The target is an HTH marR-type domain-containing protein.

Target sequence: MNTHEIFHTINQLSRYLTNRINEELKPLGIYSSQWTVIYVLKTKGSLTQKEICQYLAIEAPPMTRTIQRLLTQGYVKQIQGKDKREKYIQLTEVALEKYPTWEAATLQVNDSLLSAIPSHSHEELSQQLKGWYKQLS

Starting nanobody binder, numbered sequentially along its chain: EVQLVESGGGLVQPGGSLTLSCAASGFTFSDYVMAWYRQAPGKKRELVAFITQGGRTYYMDSVKGRFTISRDNAKNSVYLQMNSLRAEDTAVYYCAADEEVSPGVSWGQGTLVTVSS

Predicted starting complex, target first:
């Protein structure tokens, strides 16, 4: 088995998924990278940039750029934690009002892409990917 | 000033059909994502469908195949064709306007749809 092909395919799928999500989000005014942060903040609550980076396995420089764009658009705000040196990132009310449309668009992409795999295989695939990631992280 | 006026709500039997309309004014309609939301008694307001500036449509699973959203930019109007109505579709339906760079979502006053025998 050529293990290079496995990881090339993973990278191709990752880029394809990102491009598809960006196309569906374009009329809604955000990118896939912003959606990923918004989703984490919606589901986990307010987090520091370091915590967002750790959860998403993303390096600090691209995360800083994404958060700066979200701040400029008015979709996140910074709030001070109990430790004055810690800044938490929180979704604004505007972001929460728009969230249902962002989520509907991304779910439609997910459903469209998963239709290429028989539905009875979706849970098994999910468990295999989750188990693999758990072993590596 | 943004104004959204819904119409077309009413009482209908299960399996029946209704068309909701929303007339918009006070903004450049073609620049906005338009949406329908609904709120059933005792429940949170939920997205039903939306249509982008370019006409691409999105639906929640519970209404796919039964509801159709459309827009007419010449008339500054958005529509929701509701077919095969069920009791669980009973709600106040709200028109919403969302500009990609707007600080918020604009809402109409709502139109009541009751699906009952």
């Amino acid at each position: 088995m050529n293990t290079h092909e496995i990881f090339h395919t993973i990278n191709q799928l990752s880029r394809y998924l990102t491009n598809r999500i960006n196309e569906e989000l374009k009329p809604l005014g955000i990118y896939s990278s912003q959606w990923t942060v918004i989703y984490v903040l919606k589901t986990k609550g307010s987090l520091t940039q370091k915590e967002i980076c750790q959860y998403l396995a993303i390096e600090a420089p691209p995360m800083t750029r994404t958060i700066q764009r979200l701040l400029t658009q008015g979709y996140v705000k910074q709030i001070q934690g109990k430790d004055k040196r810690e800044k938490y990132i929180q979704l604004t009310e505007v972001a929460l009002e728009k969230y249902p449309t962002w989520e509907a668009a991304t779910l439609q992409v997910n459903d469209s892409l998963l239709s290429a795999i028989p539905s009875h295989s979706h849970e098994e695939l999910s468990q295999q990917l989750k188990g693999w990631y758990k072993q590596l992280s | 000033e943004v104004q959204l006026v819904e119409s077309g709500g009413g009482l209908v039997q299960p399996g029946g059909s209704l068309t909701l309309s929303c007339a918009a004014s006070g903004f450049t309609f073609s620049d906005y994502v338009m949406a329908w939301y609904r709120q059933a008694p005792g429940k949170k307001r939920e997205l039903v469908a939306f249509i982008t500036q370019g006409g691409r449509t999105y639906y929640m699973d519970s209404v796919k195949g039964r509801f159709t959203i459309s827009r007419d930019n010449a008339k500054n109007s958005v529509y929701l064709q509701m077919n095969s109505l069920r009791a669980e579709d009973t709600a106040v339906y709200y028109c919403a306007a969302d500009e990609e760079v707007s600080p918020g979502v604009s809402w109409g006053q709502g139109t009541l749809v009751t699906v009952s025998s």

All structures and binding outcomes described here are computed predictions rather than measurements.

Q: The starting nanobody is the first template. Its Asp98, in CDR3, lies against the target's Lys98 and forms a salt bridge with it. Is predicted binding impaired by D98K?

A: Yes, it is impaired. The candidate has no reliably modelled binding pose. The mutation puts a positive charge opposite the target's lysine, probably turning attraction into repulsion.

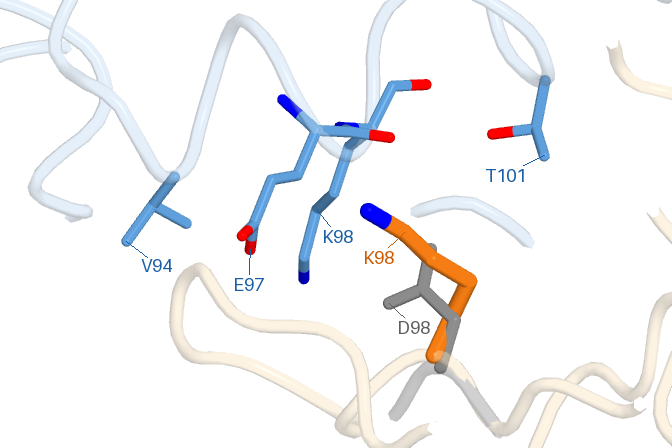
D98K laid onto the template's pose near target Val94, Glu97, Lys98 and Thr101, with the old side chain gray, the new one orange and target residues blue. Dashes in these pictures mark polar contacts in a single prediction; a bond that most other predictions lack is treated as absent in the text.

Q: The binder's Tyr58, in CDR2, hydrogen-bonds to target Glu24 and rests against Glu24, Ala105 and Gln108. Could you check whether the Y58D version is predicted to bind better than the template?

A: No, it is a poorer binder in the prediction, and its placement is uncertain. Aspartate likely gives up the ring's broad contact while bringing a negative charge toward the target's glutamate.

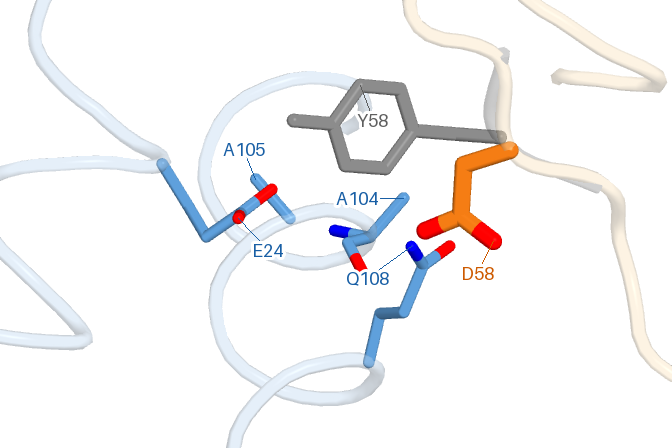
Y58D laid onto the template's pose, with target Glu24, Ala104, Ala105 and Gln108.

Q: Gln53, in the binder's CDR2, hydrogen-bonds to the backbone of target Pro27. What is the expected outcome of Q53F?

A: Probably diminished binding. No dependable pose emerges. A phenylalanine side chain cannot donate that hydrogen bond, which may account for the loss.

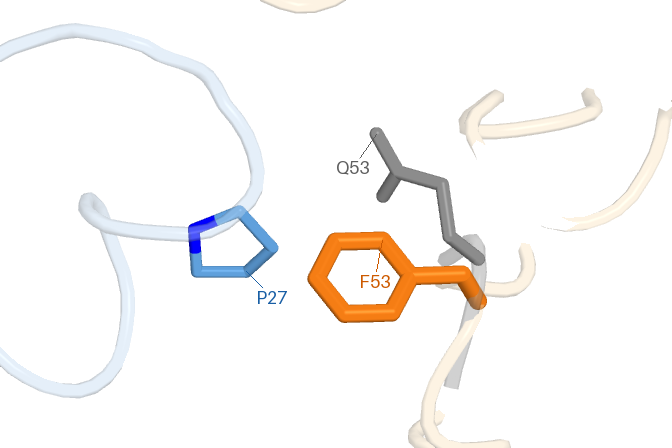
Q53F beside target Pro27.

Q: The binder's Glu100, in CDR3, only grazes target Lys26, Pro27, Leu28, Gly29, Tyr75 and Lys98. Claim: the E100Q candidate and the template are predicted to bind about equally. True or false?

A: False; the candidate is predicted to bind better, and it becomes the template. Its Gln100 settles against target Pro27 and Leu28. A neutral amide is probably easier to bury beside these nonpolar residues than a charged carboxylate.

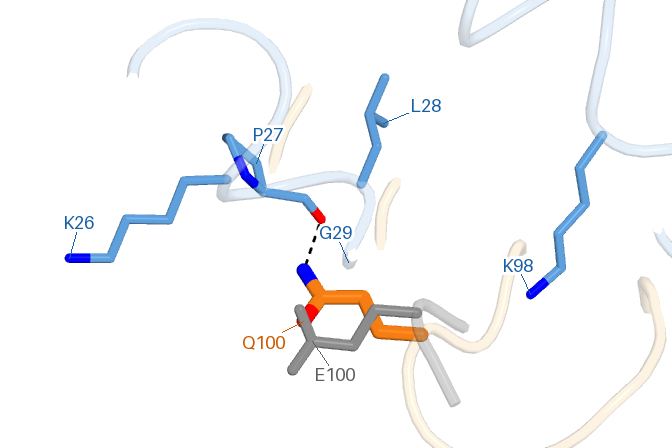
E100Q with target Lys26, Pro27, Leu28, Gly29 and Lys98.

Q: Thr57, in the binder's CDR2, makes only glancing contact with target Gln108. Is predicted binding impaired by T57V?

A: No, it is preserved, though without a gain the template keeps threonine. Valine brushes the same target residue just as lightly. The two side chains are similar in shape, and the hydroxyl appears to contribute little.

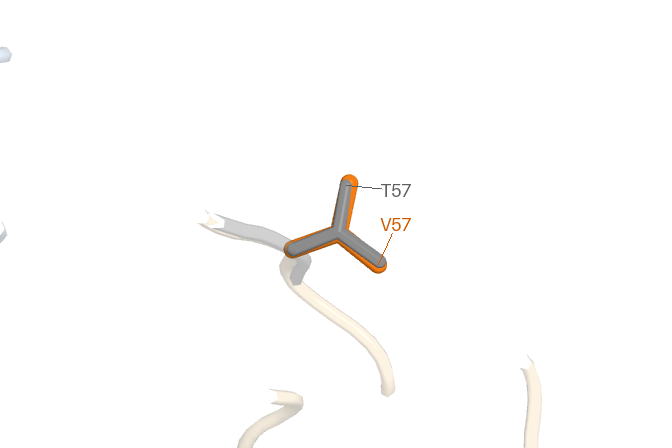
T57V, with no target residue near enough to be drawn.

Q: The binder's Thr52, in CDR2, sits against target Pro27. Is the T52Y version expected to be a better binder than the template?

A: No, it is expected to be a far poorer one, and it cannot be placed with confidence. A tyrosine ring is probably too large for the space that threonine occupies.

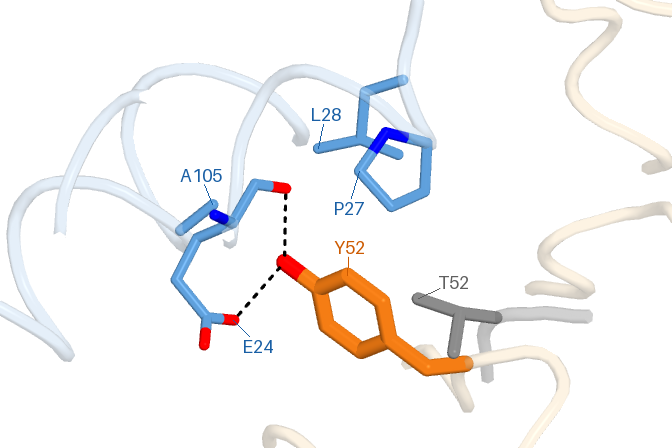
T52Y with target Glu24, Pro27, Leu28 and Ala105.

Q: Arg56, in the binder's CDR2, leans on target Glu24 and forms a salt bridge with it, while lying near the like-charged target Arg20. What is the expected outcome of R56E?

A: Probably much diminished binding, with no trustworthy pose. Reversing the charge likely replaces the salt bridge with repulsion, and any attraction to target Arg20 seems insufficient to compensate.

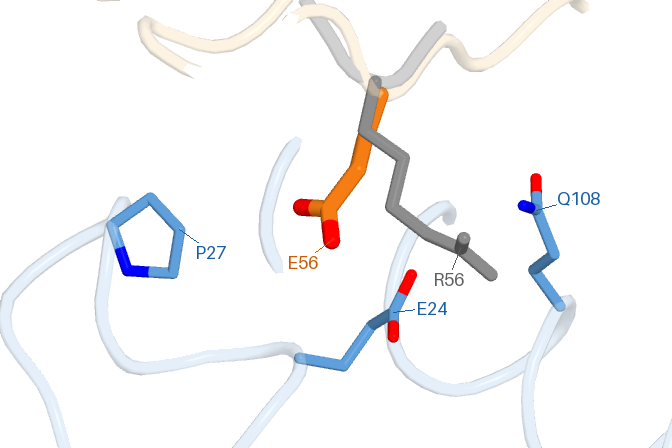
R56E laid onto the template's pose, with target Glu24, Pro27 and Gln108.

Q: The template's Tyr58 touches target Glu24, Ala105 and Gln108, hydrogen-bonding to the first. Claim: the Y58R candidate and the template have about equal predicted binding. True or false?

A: False; the candidate is predicted to bind far worse, and its pose is unresolved. Arginine could in principle pair with target Glu24, yet both charges tried here lose ground. This suggests that the site depends on tyrosine's flat ring and the placement of its hydroxyl.

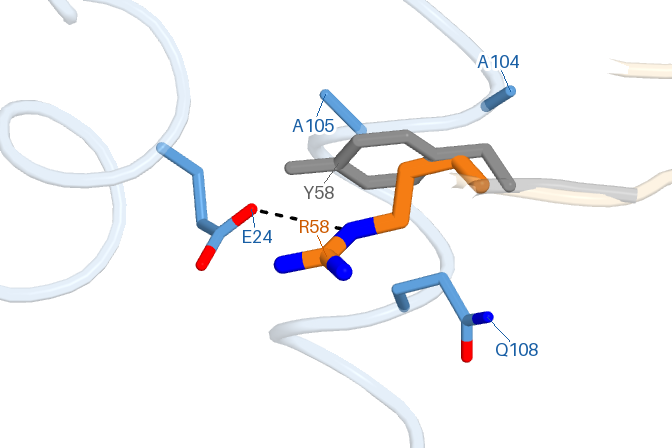
Y58R with target Glu24, Ala104, Ala105 and Gln108.

Q: Phe50, in the binder's CDR2, presses against target Leu28 and Thr101. Is predicted binding impaired by F50V?

A: Yes, it is impaired. Valine still meets target Thr101 but no longer reaches Leu28, and the binder's framework Leu47 loses its own contact with target Thr101. The smaller side chain probably leaves a gap in this hydrophobic patch.

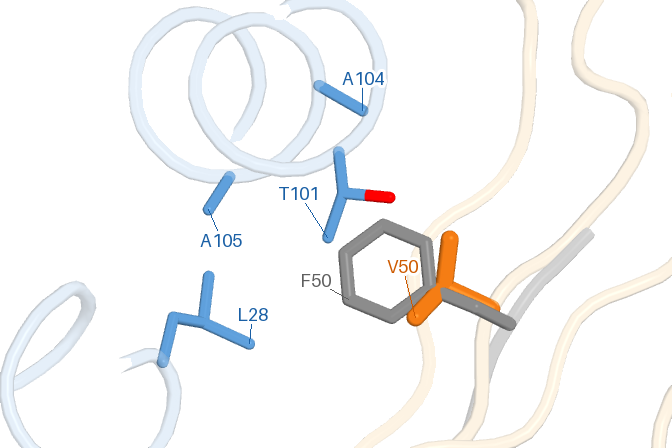
F50V with target Leu28, Thr101, Ala104 and Ala105.

Q: The binder's Gly104, in CDR3, skims target Val94 and Lys98. Could you check whether the G104D version is predicted to bind better than the template?

A: No, it is modelled as a poorer binder. Aspartate only brushes target Lys98, forming no salt bridge, and the backbone of binder Glu99 loses its hydrogen bond to that lysine. Replacing a flexible glycine may shift the loop unfavorably.

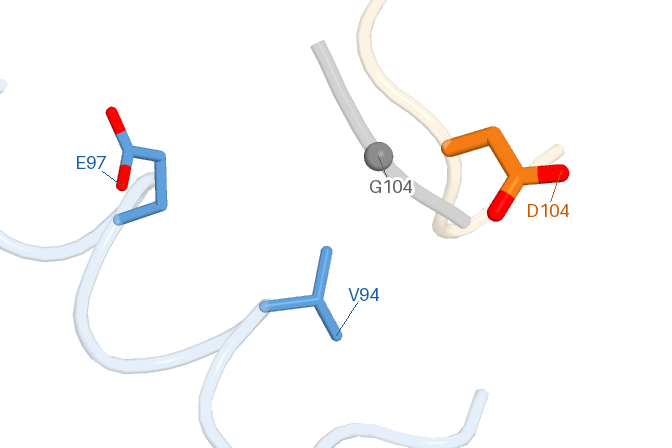
G104D near target Val94 and Glu97.

Q: The template's Asp98 contacts target Lys98 and pairs with its charge. What is the expected outcome of D98N?

A: Probably unchanged binding, so the template keeps aspartate. Asparagine stays against the target's lysine, with a hydrogen bond in place of the salt bridge. Taken with D98K, this suggests that a neutral hydrogen-bond acceptor is enough here, while a positive charge is unwelcome.

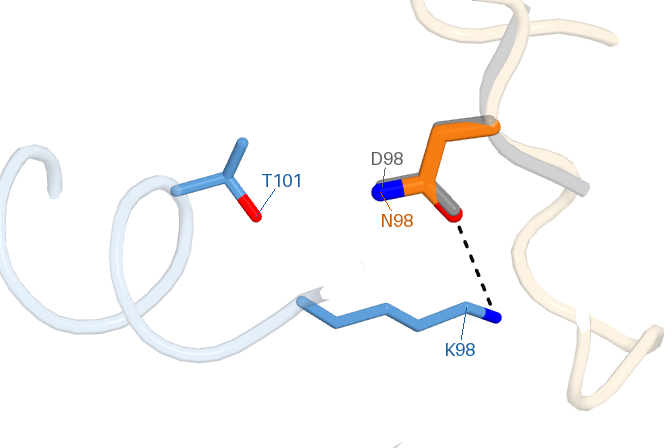
D98N beside target Lys98 and Thr101.

Q: The binder's Phe50 spans target Leu28 and Thr101. Claim: the F50H candidate and the template are predicted to bind about equally. True or false?

A: False; the candidate's computed binding is far worse, with no well-defined pose. Histidine keeps a flat ring, but it is smaller and more polar, likely a poor match for the target's leucine.

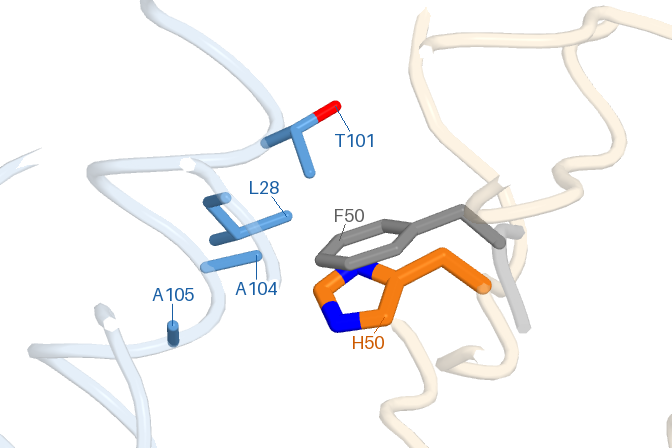
F50H with target Leu28, Thr101, Ala104 and Ala105.

Q: Is predicted binding impaired by F50L, which puts leucine where the binder's phenylalanine meets target Leu28 and Thr101?

A: Yes, severely, and the candidate's position on the target is uncertain. Hydrophobicity alone seems insufficient without the ring's shape. The contacts do not explain why leucine fares worse than the smaller valine.

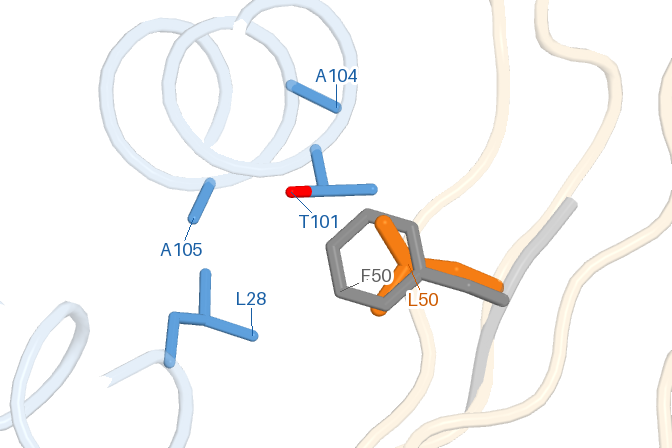
F50L with target Leu28, Thr101, Ala104 and Ala105.

Q: F50W places tryptophan at the same binder position, where phenylalanine touches target Leu28 and Thr101. Is this version expected to be a better binder than the template?

A: No, it is predicted to be far poorer, again without a reliable pose. The double ring probably overfills the site. Of the side chains tried, phenylalanine appears to offer the best mix of size, flatness and nonpolar character.

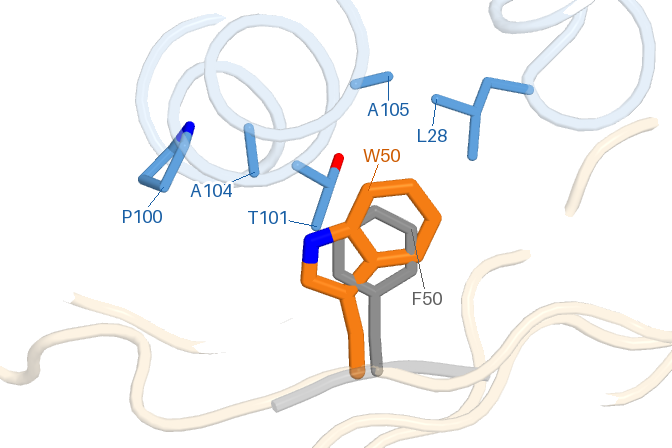
F50W with target Leu28, Pro100, Thr101, Ala104 and Ala105.

Q: The template's Gln100, carried forward from E100Q, rests on target Pro27 and Leu28. What is the expected outcome of Q100W?

A: Probably greatly diminished binding. The complex cannot be modelled with confidence. Although these target residues are nonpolar, the space beside them may admit a slender, flexible side chain more readily than a bulky, rigid one.

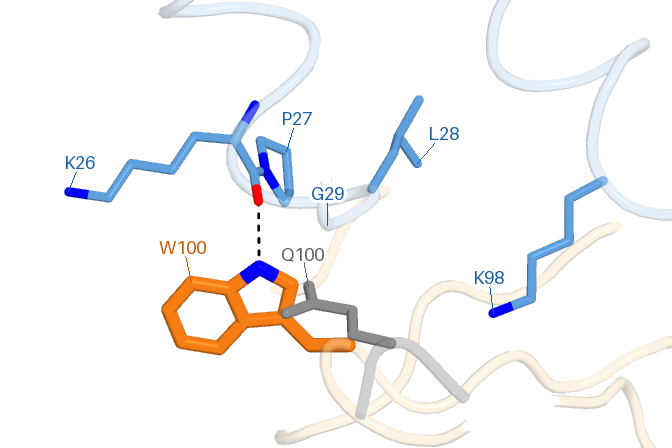
Q100W with target Lys26, Pro27, Leu28, Gly29 and Lys98.

Q: Val101, in the binder's CDR3, has no consistent contact with the target. Claim: the V101G candidate and the template have about equal predicted binding. True or false?

A: False; the candidate is predicted to bind better and becomes the template, retaining E100Q. Glycine makes no lasting contact either, but its neighbors' contacts change. Binder Gln100 gains a hydrogen bond to the backbone of target Lys26 and stops resting on Leu28. Binder Glu99 loses its backbone hydrogen bond to target Lys98, and binder Pro103 loosens from target Val94. Glycine may let the loop relax, though these contacts alone do not explain the gain.

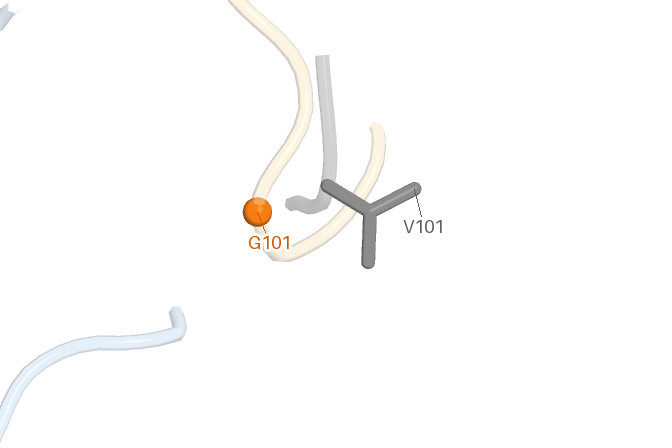
V101G, with no target residue near enough to be drawn.

Q: The binder's Pro103, in CDR3, now only grazes target Val94. Is predicted binding impaired by P103K?

A: Not at all; it is enhanced in the prediction, and the mutation joins the template. The lysine finds no stable partner on the target, so no contact of its own explains the result. Removing proline's backbone constraint may help the surrounding loop to fit.

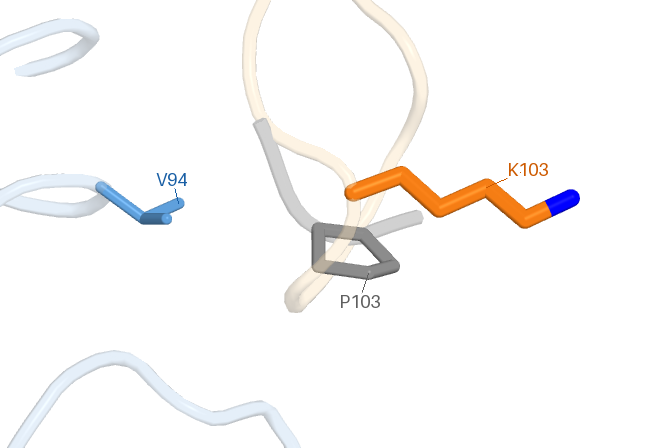
P103K near target Val94.

The best candidate overall combines E100Q, V101G and P103K, and is predicted to bind far better than the starting nanobody, with a confidently modelled interface.

Its sequence: EVQLVESGGGLVQPGGSLTLSCAASGFTFSDYVMAWYRQAPGKKRELVAFITQGGRTYYMDSVKGRFTISRDNAKNSVYLQMNSLRAEDTAVYYCAADEQGSKGVSWGQGTLVTVSS

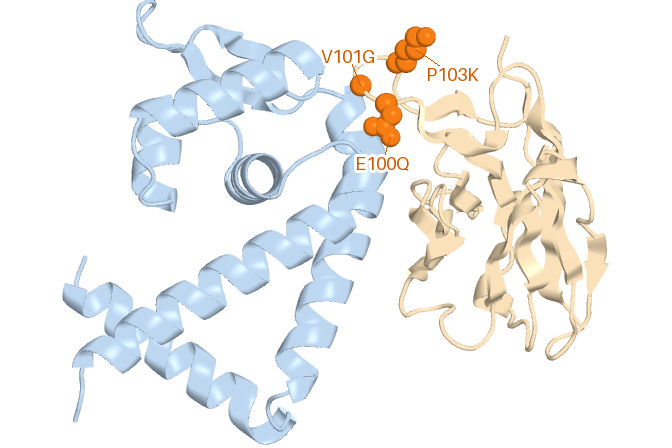
The whole final complex, with the target pale blue, the binder pale orange and the side chains that differ from the start as orange spheres.

Q: What do the predictions favor in a binder for this target?

A: They favor a closely fitted, largely nonpolar center. Binder Phe50 covers target Leu28 and Thr101, supported by binder Val33 and Leu47, while the binder's small Thr52 fits against target Pro27. Polar partners surround this patch: the binder's positive Arg56 and aromatic Tyr58 engage target Glu24, and its Gln53 hydrogen-bonds to the backbone of target Pro27. At binder position 98, either aspartate or asparagine suits target Lys98.

Further along CDR3, they favor neutral glutamine at 100, glycine at 101 and lysine over proline at 103. The benefit may lie largely in loop shape, since Gln100 has no firm contact in the final model and the loop binds mostly through its backbone. The backbone of binder Glu99 hydrogen-bonds to target Lys98 again, that of Gly101 to target Tyr75 and Lys98, that of Ser102 to target Gln73, and that of Val105 to target Glu97. The binder's framework Trp107 also hydrogen-bonds to that glutamate.

On the binder, the predictions disfavor charges that match the facing target residue at 56, 58 or 98, large aromatic rings at 52, 53 or 100, aspartate in place of Gly104, and every replacement tried for Phe50 or Tyr58.